The target is cellular retinoic acid-binding protein 1.

Target sequence: MPNFAGTWKMKSSENFDELLRALGVNAMLRKVAVAAASKPHVEIRQDGDQFYIKTSTTVRTTEINFQVGESFQEETVDGRKCRSLATWENENKIYCKQTLIEGEGPKTYWTRELVNDELILTFGADDVVCTRIYVRE

Starting binder sequence: METEEERMVRFFEGLGDELEASGDPEAAYASFFRRAERRFGRAKSPRSAALKKIIVRFVRLFREEPGANAASFRALFEQLLELPPNIQ

This is the structural model for those sequences.
């Protein structure tokens, strides 16, 4: 069993502005988001296929609880409500498909993968991918 | 109970109403910022201070947009509140 549990801090983030652009976020709002100097802190608790993930910045905290294989509700990166289904892509990688509850938009997903003591988070919107790398605290 | 952050967000969100009512948008912005600074100038927490900074920057950038009005303010401010800056 992979061990995602622990406290993680963001080491790097690539392509976040392009992801927001793909999600239809206004250029002015993207300027605001980039200027907000904040690196997320992530707390993960794992019991088998059961996950709790708390992501915190100075201004916002989100929490999700899910079991791999069972749908749950969360928000896309740009804050729209979605129905999500996480599945194991391989023994170290979770793939999560997101379906908007209301309205239409780009196809979105995320992945969380353990590689050499790093947590690699990707967010996808259509063919655009943002990659964030976390290290243990 | 309503937090300091929730009160701050609602105060800034009300700028849409002020812009709709005003015949002089620049005077409305100036008055609004003076009142906001007086009410929220000393943030009670790091979270409140960071949120204030983000909202103030949003409003300053918004007033520079061509065609800025009450309706566009409300629409963009709602998007800002849903946008998770540097989250995940």

All structures and binding outcomes described here are computational predictions, and none has been measured in the lab.

## Design 1: Q88R

Q88R puts a positively charged arginine at the tip of the binder's C-terminal loop, and is predicted to diminish binding. Neither this design nor the starting binder can be placed reliably on the target, so no contact explains the loss. The start remains the incumbent, the best design so far.

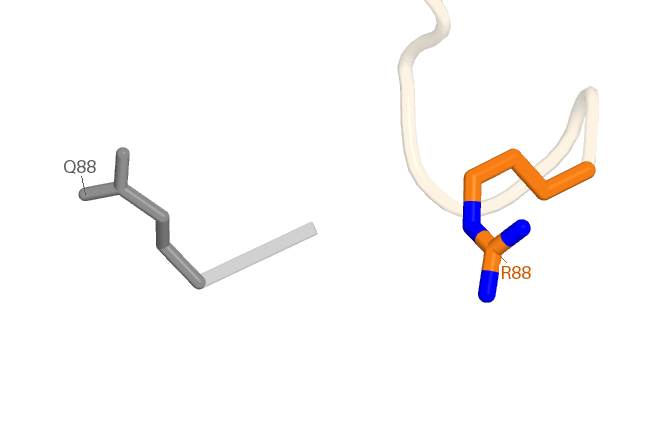
Q88R, with no target residue near enough to draw; close-ups show the old side chain in gray, the new one in orange and target residues in blue. In every panel, a dashed line is a polar contact in that particular model; a bond that most other predictions lack is treated as absent in the text.

## Design 2: F58I

With F58I in the binder's third helix, predicted binding is weaker. Isoleucine is smaller than phenylalanine and branches close to the backbone, so it may offer less packing surface, though the binding geometry is uncertain. F58 stays.

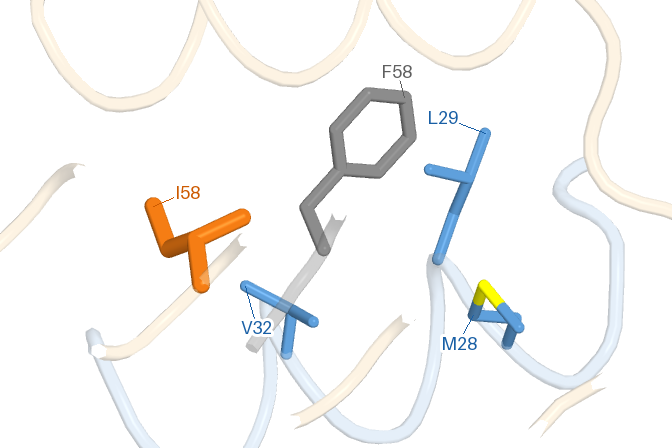
F58I beside target residues M28, L29 and V32.

## Design 3: F62R

F62R, one turn further along helix 3, is expected to reduce affinity. A flexible, charged chain replaces a hydrophobic ring. The binder still has no settled position, so the cause is unclear, and the mutation is dropped.

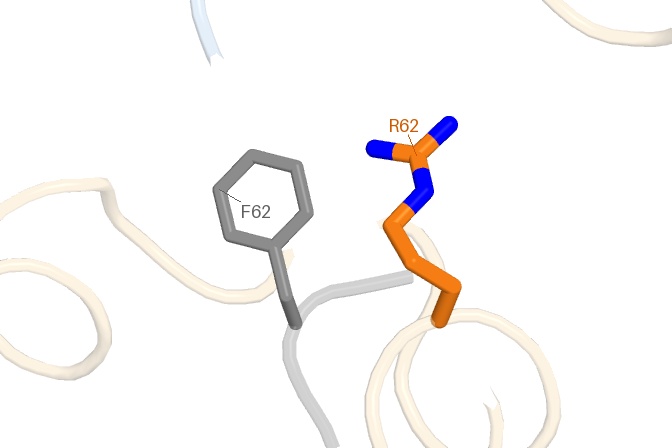
F62R with the binders overlaid and no target residue in range.

## Design 4: F58S

The F58S variant is predicted to bind more weakly. There are no dependable contacts to compare, but both a small polar residue and a branched hydrophobic one now fall short of phenylalanine. This suggests that the large ring is useful on helix 3, and it is retained.

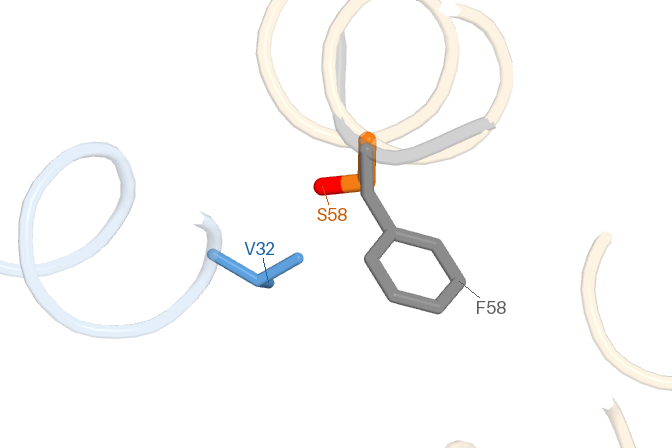
F58S in overlaid binders, with target residue V32.

## Design 5: L51A

L51A trims a helix 3 leucine to a methyl group and is predicted to diminish binding. Hydrophobic packing could be lost within the binder or against the target, and the uncertain complex cannot say which. The incumbent stands.

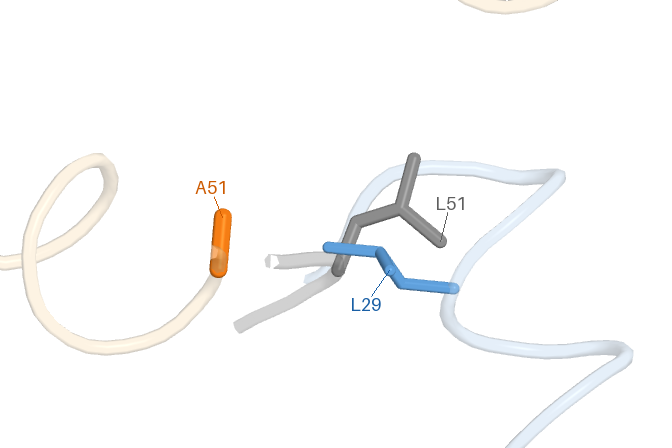
L51A in overlaid binders, with target residue L29.

## Design 6: L76H

Predicted binding is weaker with L76H, which swaps a leucine in helix 4 for a polar ring. Neither version docks convincingly, leaving the result unexplained. Histidine is not carried forward.

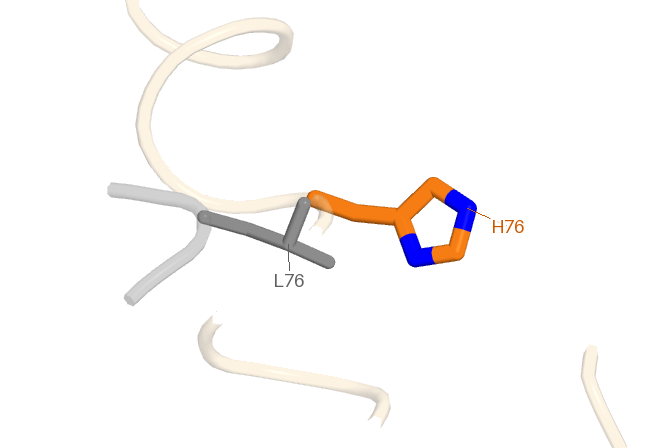
L76H with the binders superimposed and no target residue close enough to show.

## Design 7: I87K

I87K, in the C-terminal loop, is expected to reduce affinity. The tail may prefer a hydrophobic side chain to a charged one here, although there are no trustworthy contacts to confirm it. The mutation is set aside.

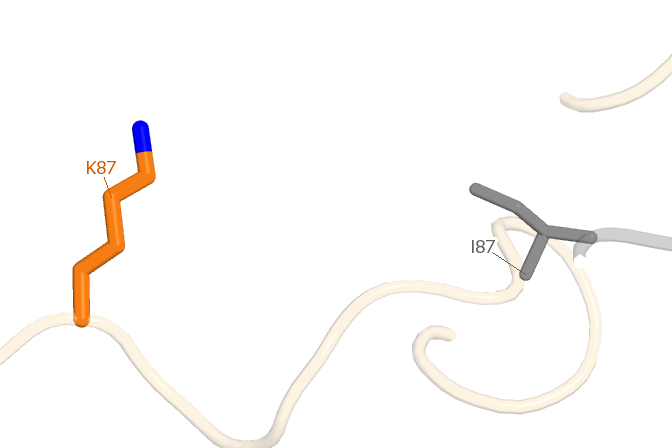
I87K in superimposed binders, with no target residue nearby.

## Design 8: A50K+Q79N+N86S

A50K+Q79N+N86S adds a lysine to helix 3 and shortens two polar side chains in helix 4. The combination is predicted to bind more weakly. With simultaneous changes and an unresolved interface, no single mutation can be blamed, and none is kept.

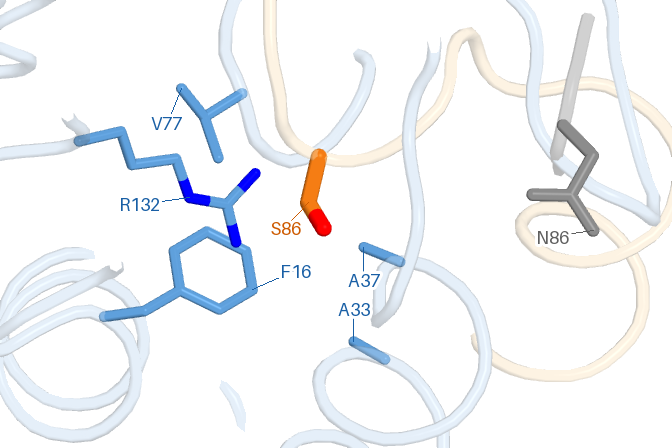
N86S in overlaid binders, with target residues F16, A33, A37, V77 and R132.

## Design 9: L76Y

L76Y is predicted to diminish binding. Like histidine, tyrosine brings a rigid ring to this helix 4 site, so ring shapes may fit poorly. That reading is tentative while the binder's placement is in doubt, and the incumbent is unchanged.

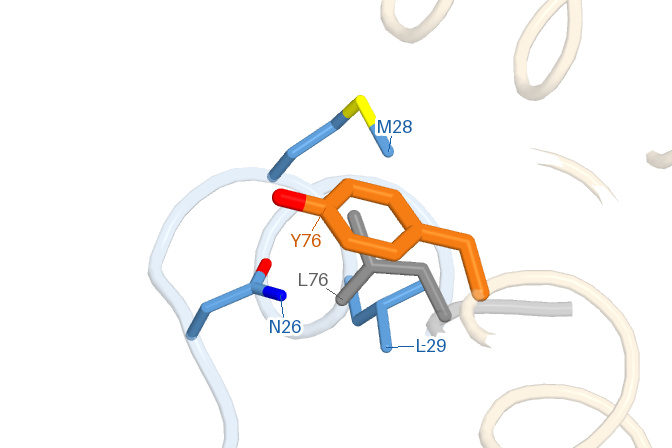
L76Y near target residues N26, M28 and L29.

## Design 10: E65L

E65L replaces a negative charge with a hydrophobic group in the loop after helix 3, and predicted binding is weaker. The complex is too poorly defined to show why. The starting sequence is still the incumbent.

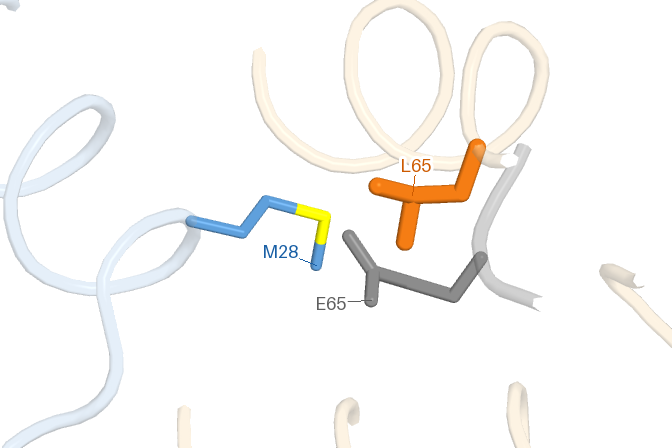
E65L next to target residue M28.

## Design 11: P85N

P85N, near the end of helix 4, is predicted to boost binding. The binder now takes up a well-defined position, in which N85 only grazes the target's R60, T62 and E75.

Such light contact seems too little to explain the gain. Proline restricts the backbone and lacks the amide hydrogen that helices use for hydrogen bonding, so replacing it may let the end of the helix adopt a shape that suits the target. This design becomes the incumbent.

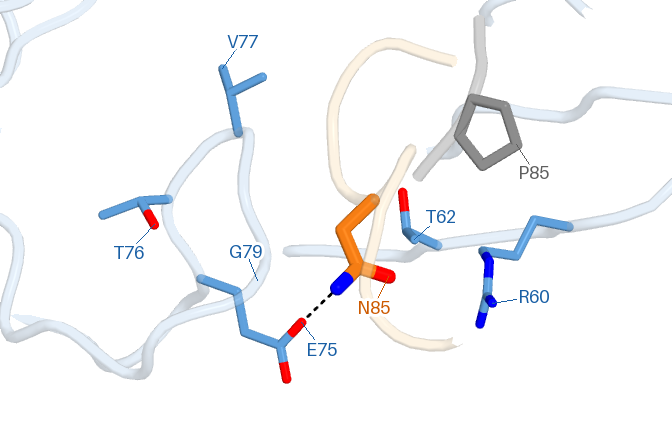
P85N in overlaid binders, with target residues including R60, T62 and E75.

## Design 12: L81P

With L81P in helix 4, predicted binding is far weaker. In the incumbent, the backbone of L81 hydrogen-bonds to the target's R60. After the mutation, the whole binder loses its defined placement. A proline here probably distorts the helix, disturbing much more than that local bond. L81 stays.

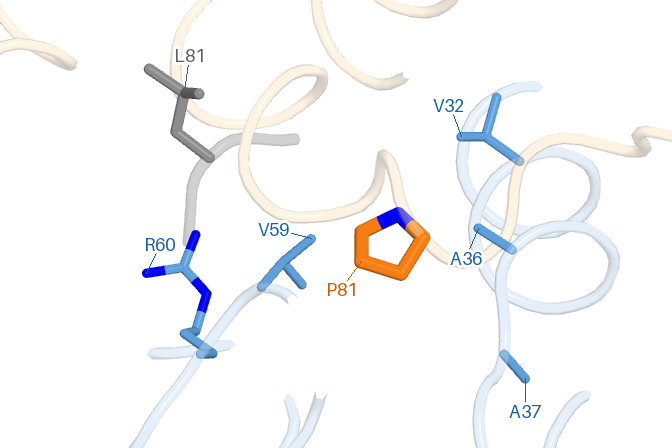
L81P laid onto the incumbent's pose, with target residues V32, A36, A37, V59 and R60.

## Design 13: L76D

L76D is expected to enhance affinity. The helix 4 leucine rests against the target's N26, M28 and L29. Aspartate keeps the contact with M28 and L29 while forming a hydrogen bond to N26.

A short carboxylate is a natural partner for an asparagine amide, which may explain the gain. Histidine and tyrosine can also form hydrogen bonds, so size and geometry may matter too, although both were tried before P85N. D76 joins the incumbent.

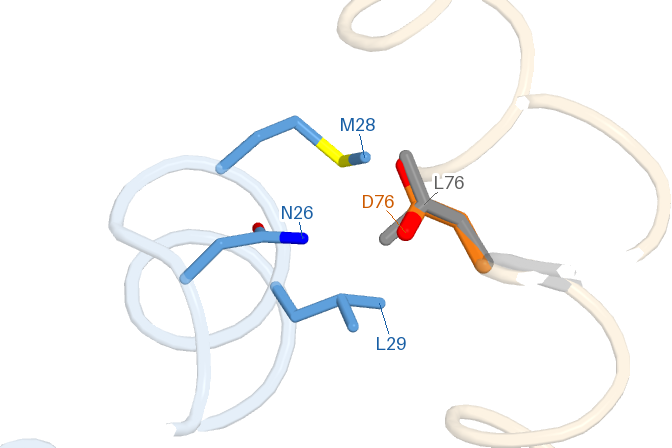
L76D with target residues N26, M28 and L29.

## Design 14: R57A

The R57A variant, altered in helix 3, is predicted to bind more weakly. The long arginine lies against the target's A35, whereas alanine only brushes V32. The binder's I87 picks up contact with target T57, but apparently this does not make up for the lost reach. R57 is retained.

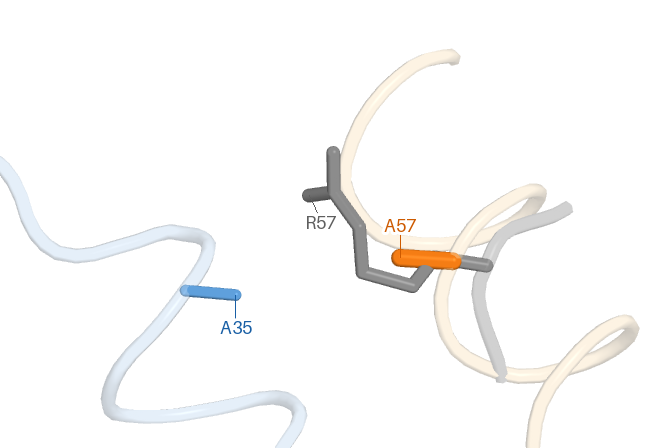
R57A beside target residue A35.

## Design 15: P84L

P84L, in helix 4, is predicted to boost binding greatly. The proline makes only faint contact with the target's R60, and leucine does little more, skimming A36, V59 and R60.

The larger changes occur elsewhere. Binder R47 gives up a hydrogen bond to the backbone of target V59, gains one to T61 and settles against R60, while binder I87 meets target A37. The binder also loses R57's contact with A35 and L81's backbone bond to R60. As with P85N, removing a proline plausibly relaxes the helix and lets the interface reseat. L84 is carried forward.

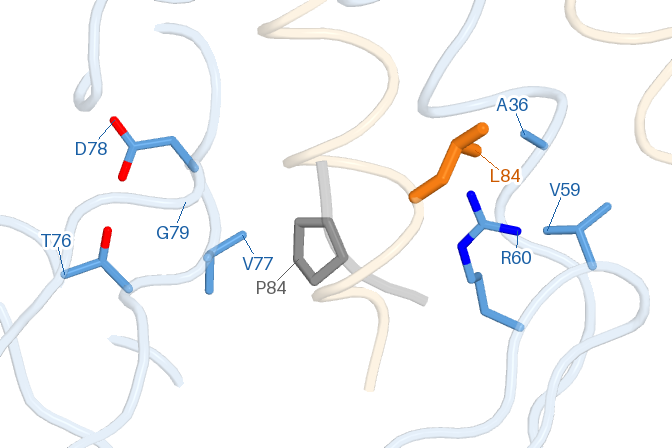
P84L among target residues A36, V59, R60 and T76 through G79.

## Design 16: I55L+E82K+I87L

Predicted binding is stronger with I55L+E82K+I87L. Position 55, in helix 3, has no persistent target contact before or after. In helix 4, E82 sits close to the target's similarly charged E75, and lysine removes that pairing while still touching target G79. In the tail, residue 87 shifts from the target's A37 and T57 to F16 and A36, a more hydrophobic surface.

Elsewhere, binder Q79 gains a hydrogen bond to the backbone of target D78, and binder L83 loses contact with target A33. Relief of charge repulsion and better tail packing are both reasonable explanations, but their effects cannot be separated. All three mutations enter the incumbent.

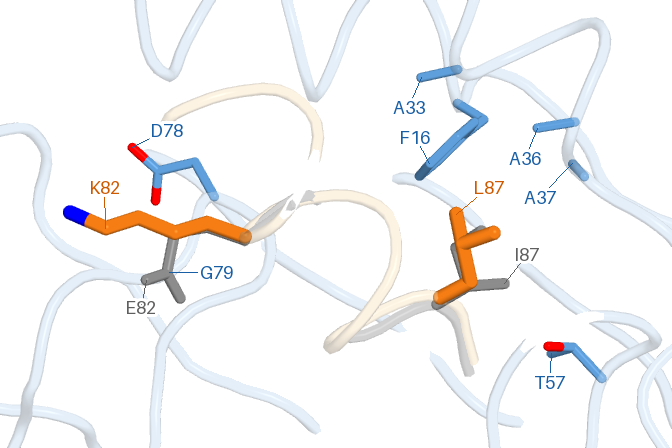
I87L and E82K, with target residues including F16, A36, A37, T57 and G79.

## Design 17: R47G

R47G removes a helix 3 side chain and leaves predicted binding about the same. Arginine hydrogen-bonds to the target's T61 and the backbone of T57, and lies along V59 and R60. Glycine scarcely reaches T58 and V59.

Meanwhile, binder A50 gains contact with target T58, and binder R57 returns to target A35. These may compensate, or the arginine's bonds may be worth little more than those it could make with water. Without a clear gain, the incumbent keeps R47.

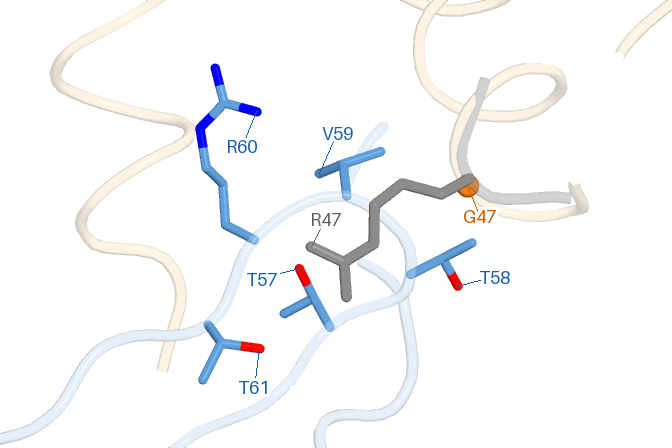
R47G alongside target residues T57 through T61.

## Design 18: D76L

D76L restores the original leucine in helix 4 and is expected to reduce affinity. Leucine touches the target's N26 and L29, but the hydrogen bond to N26 and the contact with M28 disappear. Binder Q79 also loses its bond to the backbone of target D78, although binder L80 gains packing against L29. The reversal supports the idea that a short hydrogen-bond acceptor suits this site, and D76 stays.

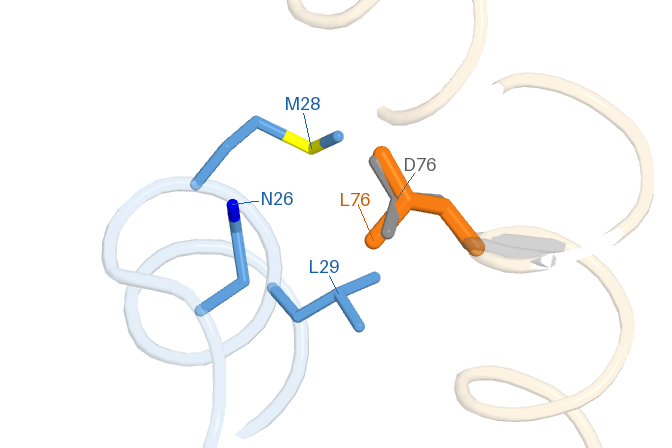
D76L with target residues N26, M28 and L29.

## What the target wants

The best overall is design 16, which carries I55L+L76D+E82K+P84L+P85N+I87L. It has a confidently modelled interface and is predicted to bind far more tightly than the start.

Final binder sequence: METEEERMVRFFEGLGDELEASGDPEAAYASFFRRAERRFGRAKSPRSAALKKILVRFVRLFREEPGANAASFRADFEQLLKLLNNLQ

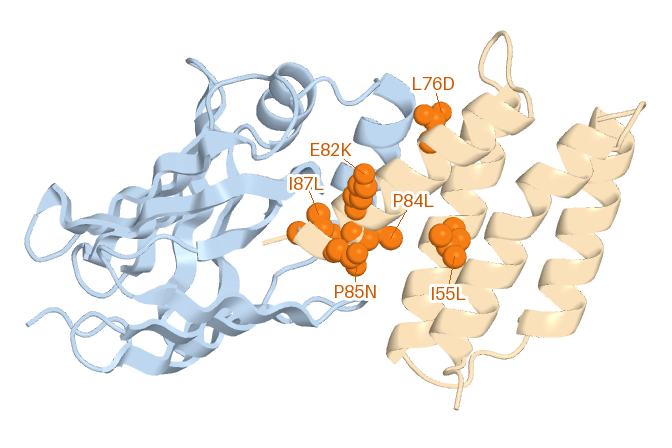
The final complex, with the target in pale blue, the binder in pale orange and side chains that differ from the start as orange spheres.

The predictions favor a hydrophobic face on binder helix 3. I54 meets the target's A36 and V59, F58 covers M28, L29 and V32, and L61 and F62 gather around M28, joined by the loop residue E65. Aromatic rings at 58 and 62 fare better than the replacements tried, though those comparisons lack a reliable binding geometry. At 57, arginine is preferred to alanine.

Helix 4 calls for mixed chemistry. L80 packs against target V32, and L83 against V25 and D78. Polar side chains supply hydrogen bonds to the target: D76 to N26, Q79 to the D78 backbone, N85 to R60 and N86 to E75. In the tail, hydrophobic L87 sits against target F16 and A36. Q88 bonds to target R112, rests on F123 and uses its backbone to engage R132 and Y134. By contrast, binder R47 looks well connected but can be removed at little predicted cost.

Above all, the predictions favor keeping proline out of positions 81, 84 and 85. They also argue against leucine or a ring at 76 and, more tentatively, against positive side chains at 87 and 88 or a negative one at 82, near the target's E75.